# Tuning a nanobody against a putative pterin-4-alpha-carbinolamine dehydratase

The target is a putative pterin-4-alpha-carbinolamine dehydratase from Alphaproteobacteria.

Target sequence: MADLLPESERDAALAPLLESGWTVADGRDALTRSYQFRNFIDAFGFMTRAAIWAEKWKHHPEWSNVYNRVDVTLTTHDAGGLTELDVKLAKKMNQLADD

Starting nanobody, numbered sequentially along the chain: EVQLVESGGGLVQPGGSLTLSCAASGFTFSTSFMAWYRQAPGKKRELVAGIDGAGYTLYMDSVKGRFTISRDNAKNSVYLQMNSLRAEDTAVYYCATRIPSTSGPGYLRPVLLWGQGTLVTVSS

Computed backbone of the complex, before any changes:
């Protein structure tokens, strides 16, 4: 079970994510992002690749897809907020979207 | 056209204070991620402070407790209040935001767009 990001490490962990398109959700300790792809095939391919990593790390996003858009929310429910698992998966999703 | 115009830089003594301003236009400001970066001579540009559209703020460790980022959505402006300035804070300070990039494969990847910068010199 992952613990909440320590306050002393939180800004450094979140900075590259906020720079890349993630935001901290209003009213919730969660990261949100919208990915917009060229078409459904690219969006679904991204979700398929991301799902493999999510299952490998046993950490799954709250997400939805409407044709070329994928909306993602990451948080660790058991911890009540953001943990290193959320940061790790967010970084992987960025990497997969760039591939 | 997206424009970011920094102002407020200058020469200040150690321990002094300075307020930087950035006027923004050409995009939806109220929901945007805004940030201040700095670049000292011979060094890489580094994030100093950021503020997202919901008002969440973050700071690099060396400026926490000394610098405060804020935004005024009515004026499309972001500010950096710098207190207790040190010689190592000497740099060109840049205002930045995310914009979508249409170049490249696969998706609209956000990239950072920078203003022209404002020089802050901390020297006795």
């Amino acid at each position: 079970m992952a613990d909440l990001l320590p306050e002393s490490e939180r800004d450094a962990a979140l900075a590259p994510l906020l720079e890349s398109g993630w935001t901290v959700a209003d009213g919730r300790d969660a990261l949100t992002r919208s990915y917009q792809f060229r078409n459904f095939i690219d969006a679904f391919g991204f979700m398929t690749r991301a799902a493999i990593w999510a299952e490998k790390w046993k950490h799954h996003p709250e997400w939805s897809n409407v044709y070329n858009r994928v909306d993602v929310t990451l948080t660790t429910h058991d911890a009540g907020g953001l943990t290193e698992l959320d940061v790790k998966l967010a970084k992987k999703m960025n990497q997969l979207a760039d591939d | 056209e997206v424009q970011l115009v920094e102002s407020g830089g200058g020469l200040v003594q150690p321990g002094g204070s300075l307020t930087l301003s950035c006027a923004a236009s050409g995009f939806t400001f109220s929901t945007s991620f805004m940030a201040w970066y700095r670049q000292a001579p011979g060094k890489k540009r580094e994030l100093v402070a950021g503020i997202d559209g919901a008002g969440y703020t973050l700071y690099m460790d060396s400026v926490k407790g000394r610098f405060t980022i804020s935004r005024d959505n009515a004026k499309n402006s972001v500010y950096l209040q710098m207190n207790s300035l040190r010689a190592e804070d000497t740099a060109v300070y840049y205002c930045a935001t995310r914009i979508p990039s249409t170049s490249g494969p696969g998706y609209l990847r956000p990239v950072l767009l920078w203003g022209q910068g404002t020089l802050v010199t901390v020297s006795s």

All structures and binding outcomes here come from computation, not measurement.

## 1. Y56N+L112F

Is Y56N+L112F expected to bind better or worse than the starting design, our first reference?

Prediction: Far worse. In the reference, binder Tyr56 in CDR2 hydrogen-bonds to target Arg10 and rests against Arg10, Leu14 and Val24, while Leu112 in CDR3 only grazes target Glu19. The mutant cannot be placed reliably on the target. Losing the aromatic ring is the likelier cause, though the substitutions are not tested separately.

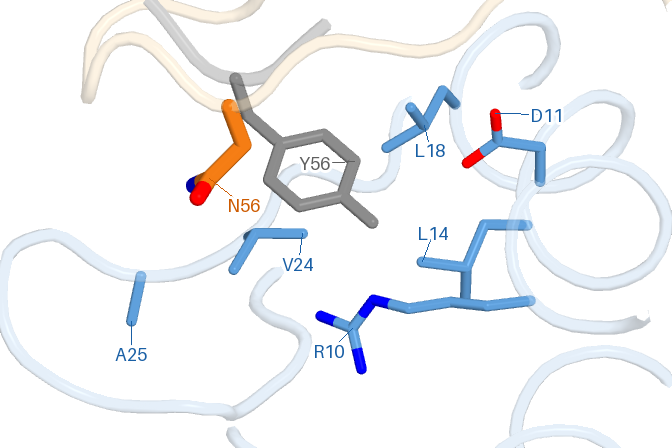
Y56N beside target Arg10, Leu14 and Val24, with the old side chain gray, the new one orange and target residues blue. These views use one predicted model apiece and draw its polar contacts as dashes; the discussion ignores those that don't recur across predictions.

## 2. Y56V+G104A

Which should bind more tightly in the model, Y56V+G104A or the reference?

Prediction: The reference, by a wide margin. Binder Gly104 in CDR3 has no lasting target contact to lose, which points suspicion at position 56. Valine is hydrophobic, but probably too short to cover target Leu14 and Val24, and it has no hydroxyl for Arg10. No dependable pose emerges to check this.

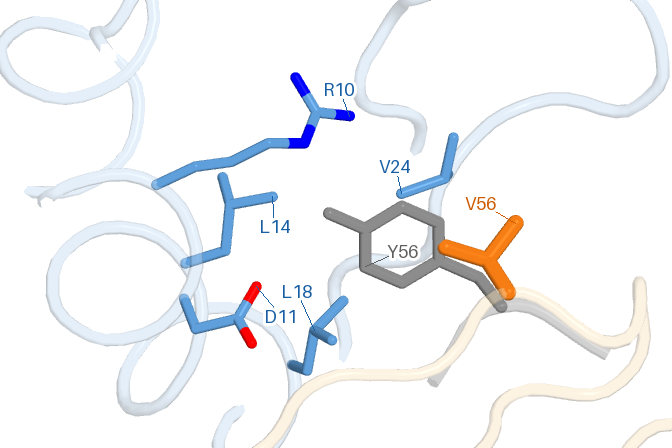
Y56V beside target Arg10, Leu14 and Val24.

## 3. L58M+Y59F

Suppose we swap in L58M+Y59F. Would that upgrade predicted binding?

Prediction: No, it is a downgrade. In the reference's CDR2, Leu58 lies against target Asp11, Leu14, Ala15 and Leu18 on a helix, and the Tyr59 backbone hydrogen-bonds to Asp11. Phenylalanine could keep that bond, so flexible methionine may be the poorer fit, but the mutant's placement is uncertain.

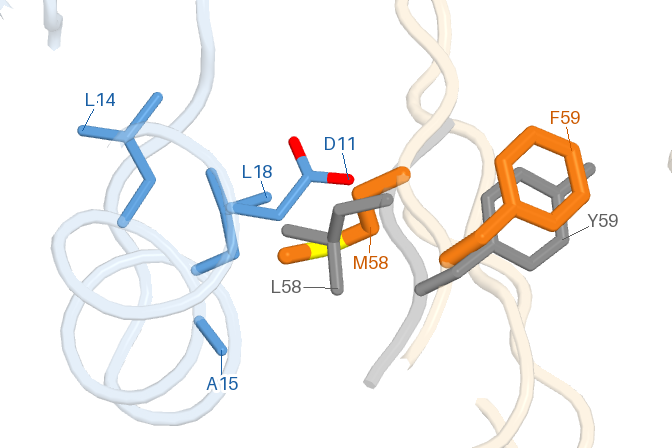
L58M+Y59F with target Asp11, Leu14, Ala15 and Leu18.

## 4. L58R+L108S

If you order L58R+L108S, should you expect better or worse binding than the reference?

Prediction: Much worse, with no trustworthy pose. Arginine brings a long, charged side chain to binder position 58, which faces a mostly nonpolar patch despite the nearby target Asp11. Binder Leu108 in CDR3 bonds backbone to backbone with target Gln36, something serine could in principle retain.

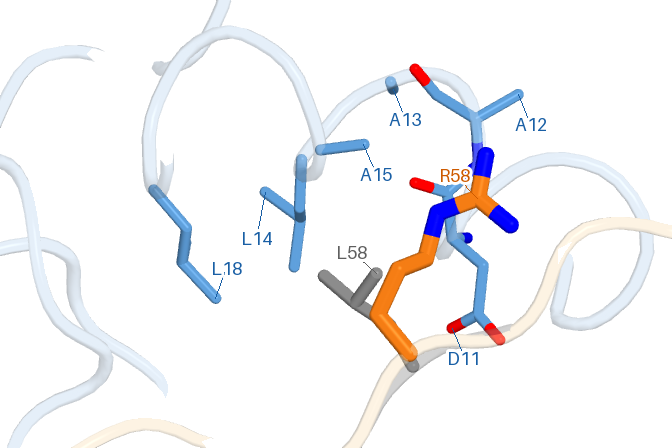
L58R overlaid on the reference pose, with target Asp11, Leu14, Ala15 and Leu18.

## 5. F33Y+R98Y

Compare F33Y+R98Y with the reference: which has the tighter modelled binding?

Prediction: The reference, by far. Its Phe33 in CDR1 contacts target Leu18 and Glu19, while its Arg98 in CDR3 hydrogen-bonds to the target backbone at Leu18, Gly21 and Trp22, where a helix ends. A rigid tyrosine may be unable to reach those groups, although the mutant gives no reliable structure to inspect.

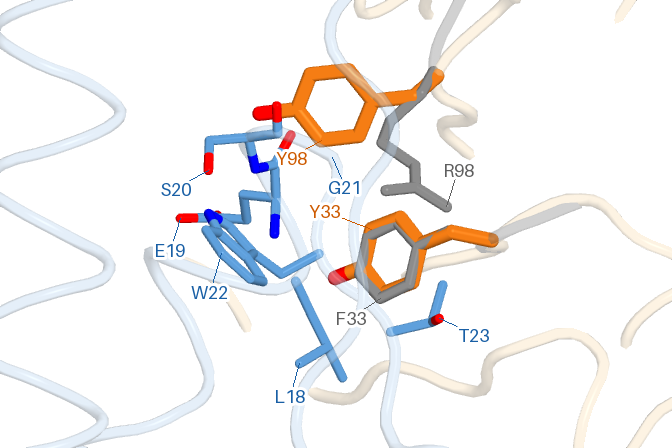
F33Y+R98Y overlaid on the reference pose, with target Leu18, Glu19, Gly21 and Trp22.

## 6. T57R+R98V

Would T57R+R98V be an upgrade for computed binding?

Prediction: No, a steep downgrade, and the binding geometry is unresolved. Binder Thr57 in CDR2 only brushes target Asp11. Valine at binder position 98 has no side-chain donor to replace arginine's hydrogen bonds to the target backbone, which is plausibly the greater loss.

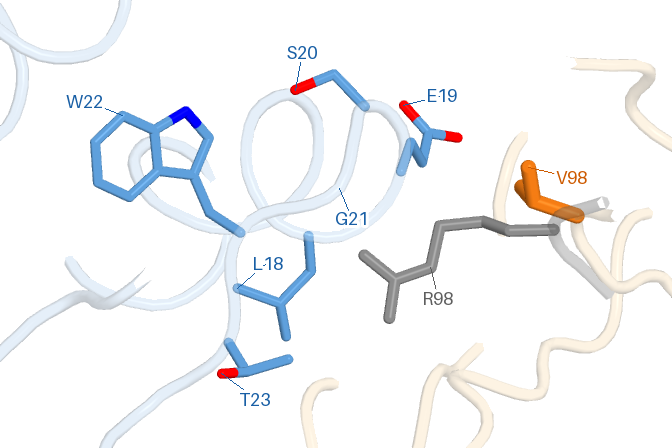
R98V overlaid on the reference pose, with target Leu18, Gly21 and Trp22.

## 7. A54N

You are considering A54N. Is it predicted to bind better or worse than the reference?

Prediction: Far better. Binder Ala54 in CDR2 hardly reaches target Val24, whereas asparagine hydrogen-bonds to the Val24 backbone and leans on Asp26. A small polar side chain seems to suit this target loop, outweighing the packing lost between framework Tyr37 and Leu47 and target Glu19 and Ala15, respectively. This mutant becomes the reference.

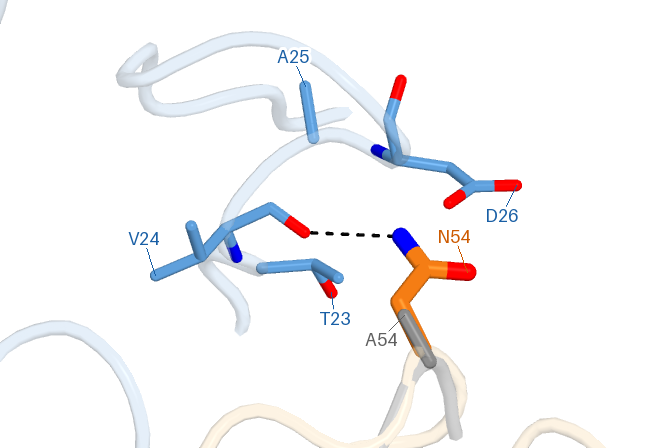
A54N with target Thr23, Val24, Ala25 and Asp26.

## 8. F33S+P110R

Between F33S+P110R and the new reference, which is expected to hold the target more tightly?

Prediction: The reference, by a long way. Serine removes the binder ring that covers target Leu18 and Glu19. Binder Pro110 only skims target Ser20, Gly21 and Arg33, but arginine there could loosen CDR3 or repel Arg33. Without a credible pose, either substitution could be responsible.

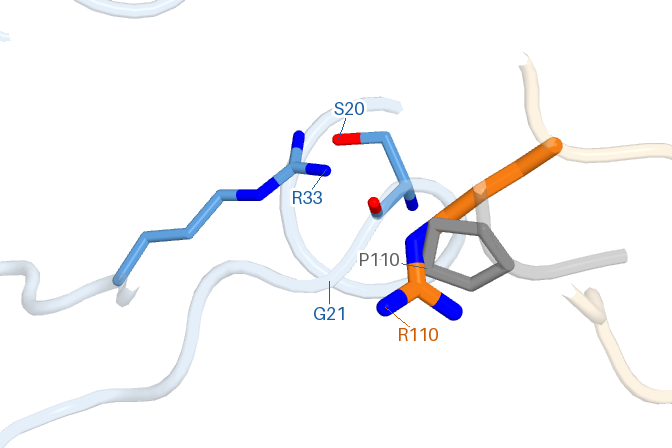
P110R with target Ser20, Gly21 and Arg33.

## 9. R109Y

Suppose R109Y goes in alone. Is that a step up for predicted binding?

Prediction: No, a step down. Binder Arg109 in CDR3 forms a salt bridge with target Asp98, while tyrosine merely sits against it. Binder Pro110 gains contact with target Ser20, but binder Arg98 loses its bond to the target Leu18 backbone. The result suggests that Asp98 prefers a positively charged partner.

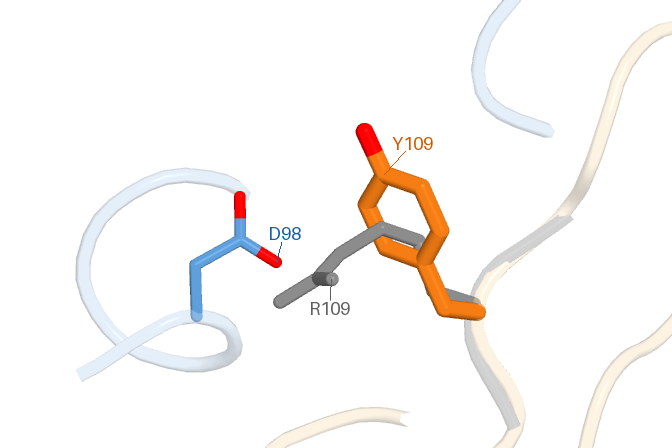
R109Y with target Asp98.

## 10. Y56G+R109K

Should you expect Y56G+R109K to bind better or worse than the reference?

Prediction: Worse; binding drops sharply. Lysine keeps the salt bridge to target Asp98, but glycine gives up all of binder Tyr56's contacts. Binder Asp52 also lets go of target Thr23 and Val24, and target Glu19 trades packing with binder Phe33 for Tyr37. The missing ring is the likelier culprit, perhaps because it also supports its CDR2 neighbours.

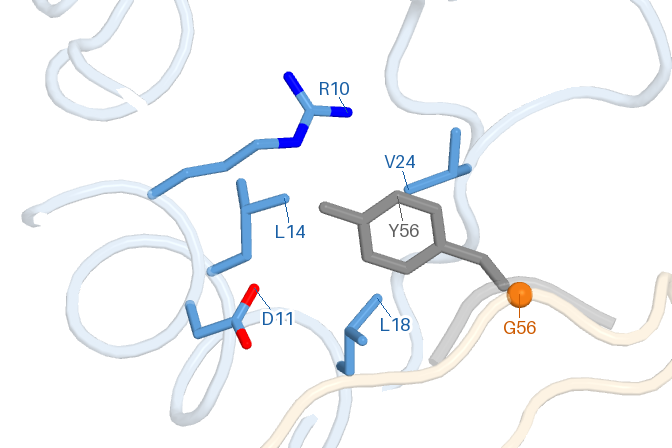
Y56G with target Arg10, Leu14 and Val24.

## 11. N54F+R98E

Which is the tighter binder in the model, N54F+R98E or the reference?

Prediction: The reference, overwhelmingly; the mutant finds no convincing pose. Phenylalanine cannot reproduce binder Asn54's hydrogen bond to target Val24. Glutamate at binder position 98 would bring negative charge toward target Glu19 and the backbone carbonyls at the helix end. Both could hurt.

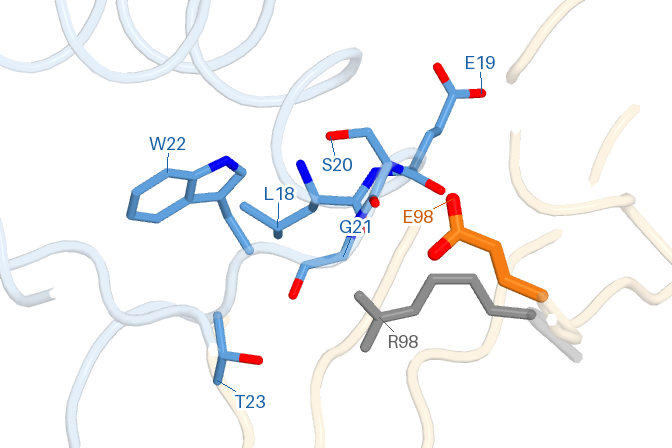
R98E overlaid on the reference pose, with target Leu18, Glu19 and Gly21.

## 12. R98L+G106F

Would swapping in R98L+G106F improve modelled binding?

Prediction: No, it is a large downgrade. Leucine cannot supply binder Arg98's side-chain hydrogen bonds. Binder Gly106 in CDR3 pairs its backbone with that of target Arg38, and the mutant's placement is too uncertain to tell whether phenylalanine disturbs this.

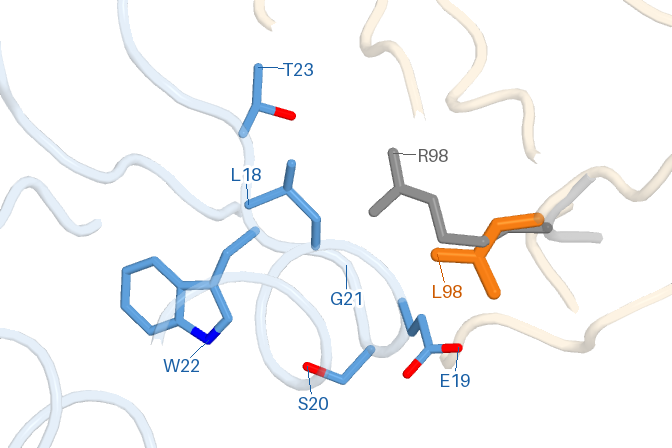
R98L overlaid on the reference pose, with target Leu18, Glu19 and Gly21.

## 13. G106R+R109K

You are weighing an order for G106R+R109K. Is its predicted binding better or worse than the reference's?

Prediction: Better. Binder Arg106 keeps the backbone bond to target Arg38, reaches Asp42 and Asp99, and hydrogen-bonds to the Asp99 backbone. Binder Lys109 retains the salt bridge to target Asp98. Elsewhere, binder Arg98 gains a bond to the target Trp22 backbone, and binder Leu108 settles against target Gln36. Extra positive charge probably suits this acidic region, and both substitutions enter the reference.

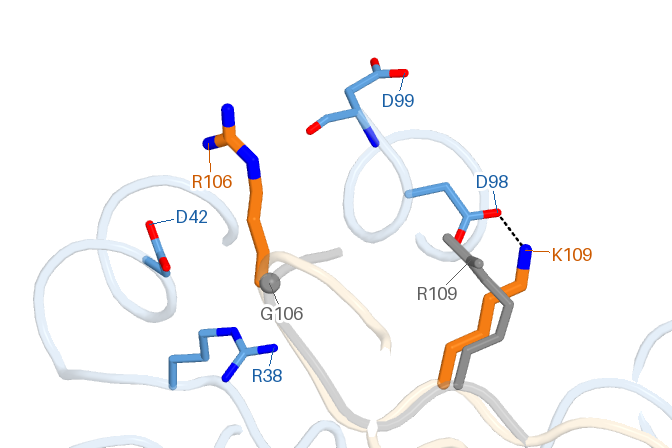
G106R+R109K with target Arg38, Asp42, Asp98 and Asp99.

## 14. Y56E+L58R

Set Y56E+L58R beside the reference: which has the stronger computed binding?

Prediction: The reference, by a large margin. Its Tyr56 and Leu58 together cover target Leu14, Ala15, Leu18 and Val24. Burying charged groups on that nonpolar surface is probably costly, and the mutant has no well-defined position on the target.

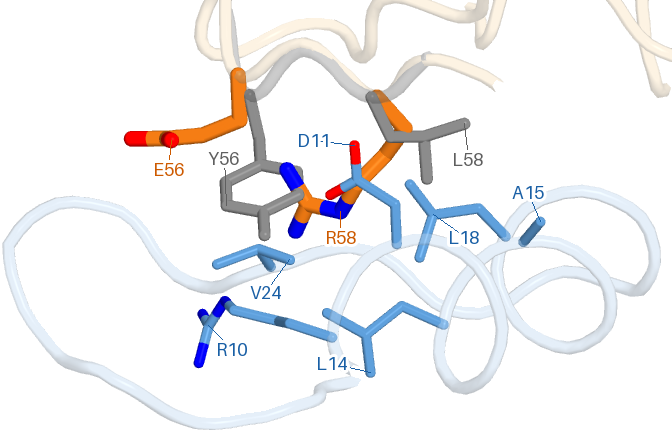
Y56E+L58R overlaid on the reference pose, with target Arg10, Asp11, Leu14, Leu18 and Val24.

## 15. F33W+K109V

Suppose someone introduces F33W+K109V. Would the model call that an upgrade?

Prediction: No, a major downgrade. Tryptophan keeps binder Phe33's contacts with target Leu18 and Glu19, but valine scarcely reaches target Asp98 and cannot form a salt bridge. Binder Arg98 also loses its bond to target Trp22. The lost charge echoes R109Y, though tryptophan's bulk may contribute.

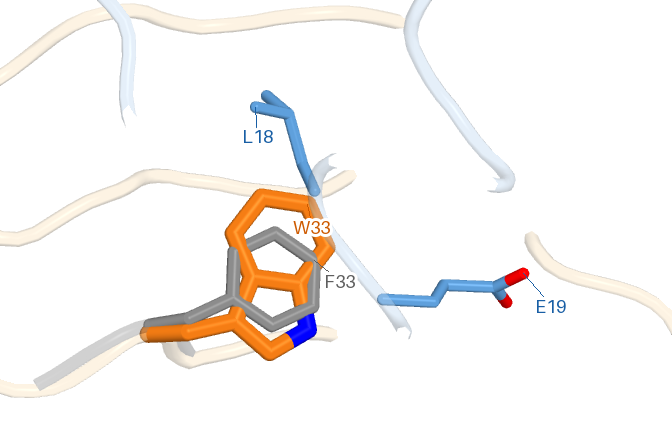
F33W with target Leu18 and Glu19.

## 16. F33I+G104L

Is F33I+G104L expected to bind better or worse than the reference?

Prediction: Far worse. Binder Ile33 keeps target Leu18 but exchanges Glu19 for Gly21 and Thr23, while Leu104 loses glycine's backbone bond to target Arg38. Binder Arg98 loses bonds to target Leu18 and Trp22, and binder Tyr107 switches its hydrogen bond from target Asp98 to Arg33. The interface appears to shift unfavorably, through either substitution or both.

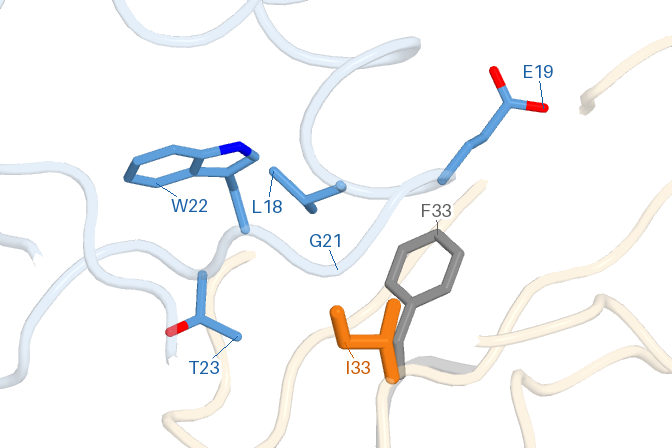
F33I with target Leu18, Glu19, Gly21 and Thr23.

## 17. D52W+L112Y

Which is predicted to bind more tightly, D52W+L112Y or the reference?

Prediction: The reference, by far. In CDR2, tryptophan touches target Leu18 and Thr23 but forfeits binder Asp52's bond to the target Val24 backbone. Binder Tyr112 and Asn54 gain hydrogen bonds to target Glu19 and Asp26, respectively. However, binder Phe33 loses its packing and Tyr56 no longer rests on target Arg10, so the added bulk may displace more valuable contacts.

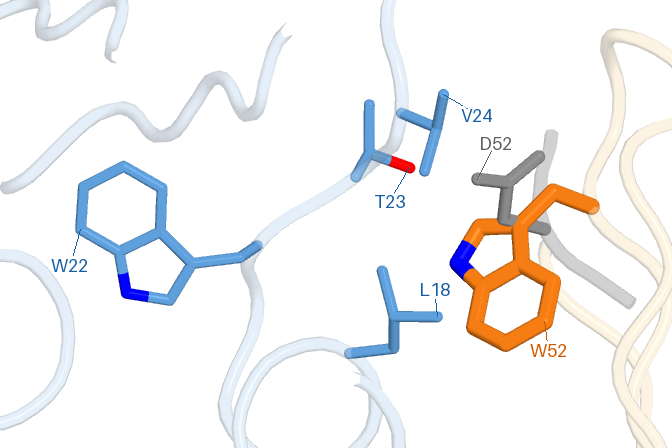
D52W with target Leu18, Thr23 and Val24.

## 18. R98Q

Would R98Q alone be an upgrade for predicted binding?

Prediction: No, more of a wash, and the reference stays. Binder Arg98 bonds to the backbone of target Leu18, Gly21 and Trp22, whereas glutamine bonds to that of Leu18 and Glu19. This suggests that donating hydrogen bonds matters more here than carrying a positive charge.

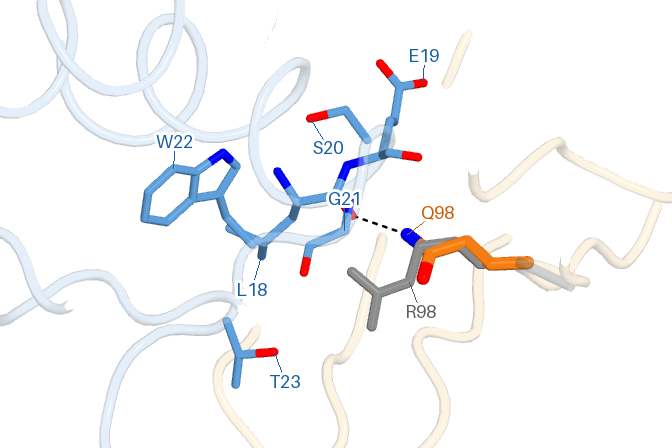
R98Q with target Leu18, Glu19, Gly21 and Trp22.

## 19. L58V+G104S

If you order L58V+G104S, should you expect better or worse binding than the reference?

Prediction: Better, and both substitutions are kept. Binder Val58 still meets target Asp11, Ala15 and Leu18, but not Leu14. Binder Ser104 loses glycine's backbone bond to target Arg38, and binder Tyr56 stops packing against target Arg10. These contact losses do not explain the gain, and neither substitution can be credited alone.

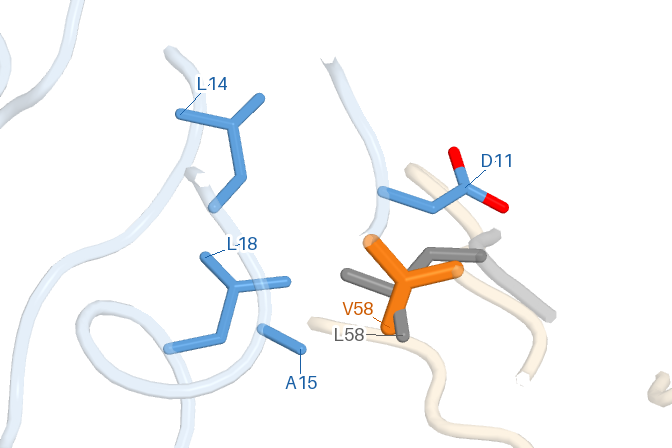
L58V with target Asp11, Leu14, Ala15 and Leu18.

## The best design

The best design carries A54N+L58V+G104S+G106R+R109K. It has a confidently modelled interface and is predicted to bind far better than the start.

Final sequence: EVQLVESGGGLVQPGGSLTLSCAASGFTFSTSFMAWYRQAPGKKRELVAGIDGNGYTVYMDSVKGRFTISRDNAKNSVYLQMNSLRAEDTAVYYCATRIPSTSSPRYLKPVLLWGQGTLVTVSS

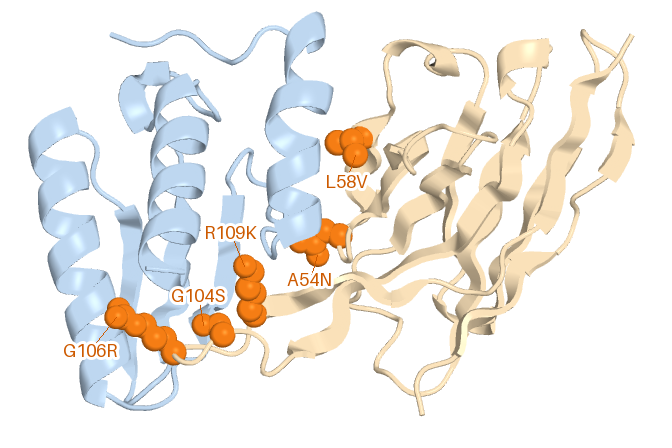
The final complex, with the target pale blue, the binder pale orange and side chains that differ from the start as orange spheres.

## What this target wants from a binder

Over the target's nonpolar patch of Leu14, Ala15, Leu18 and Val24, the predictions favor binder Phe33, Tyr56 and a compact hydrophobic residue such as valine at 58. At its edge, the binder's Tyr59 backbone and Lys64 engage target Asp11, while binder Tyr37 hydrogen-bonds to target Glu19.

For the target backbone from Leu18 to Val24, they favor hydrogen-bonding partners: binder Asp52, Asn54, and arginine or glutamine at 98. Asn54 is the only predicted gain traced to a single substitution.

Near the target's acidic Asp42, Asp98 and Asp99, they favor positive side chains at binder 106 and 109, although Arg106 also lies close to the like charge of target Arg49. Between these positions, binder Tyr107 contacts target Tyr35, Phe37, Ala97 and Asp98, and binder Leu108 pairs its backbone with target Gln36.

The predictions argue against shrinking binder Tyr56, putting charge at 56 or 58, replacing Phe33, adding bulk at 52, placing hydrophobic, aromatic or acidic residues at 98, and removing the charge at 109. Most of these warnings come from paired substitutions, so they are firmest where several mutants agree.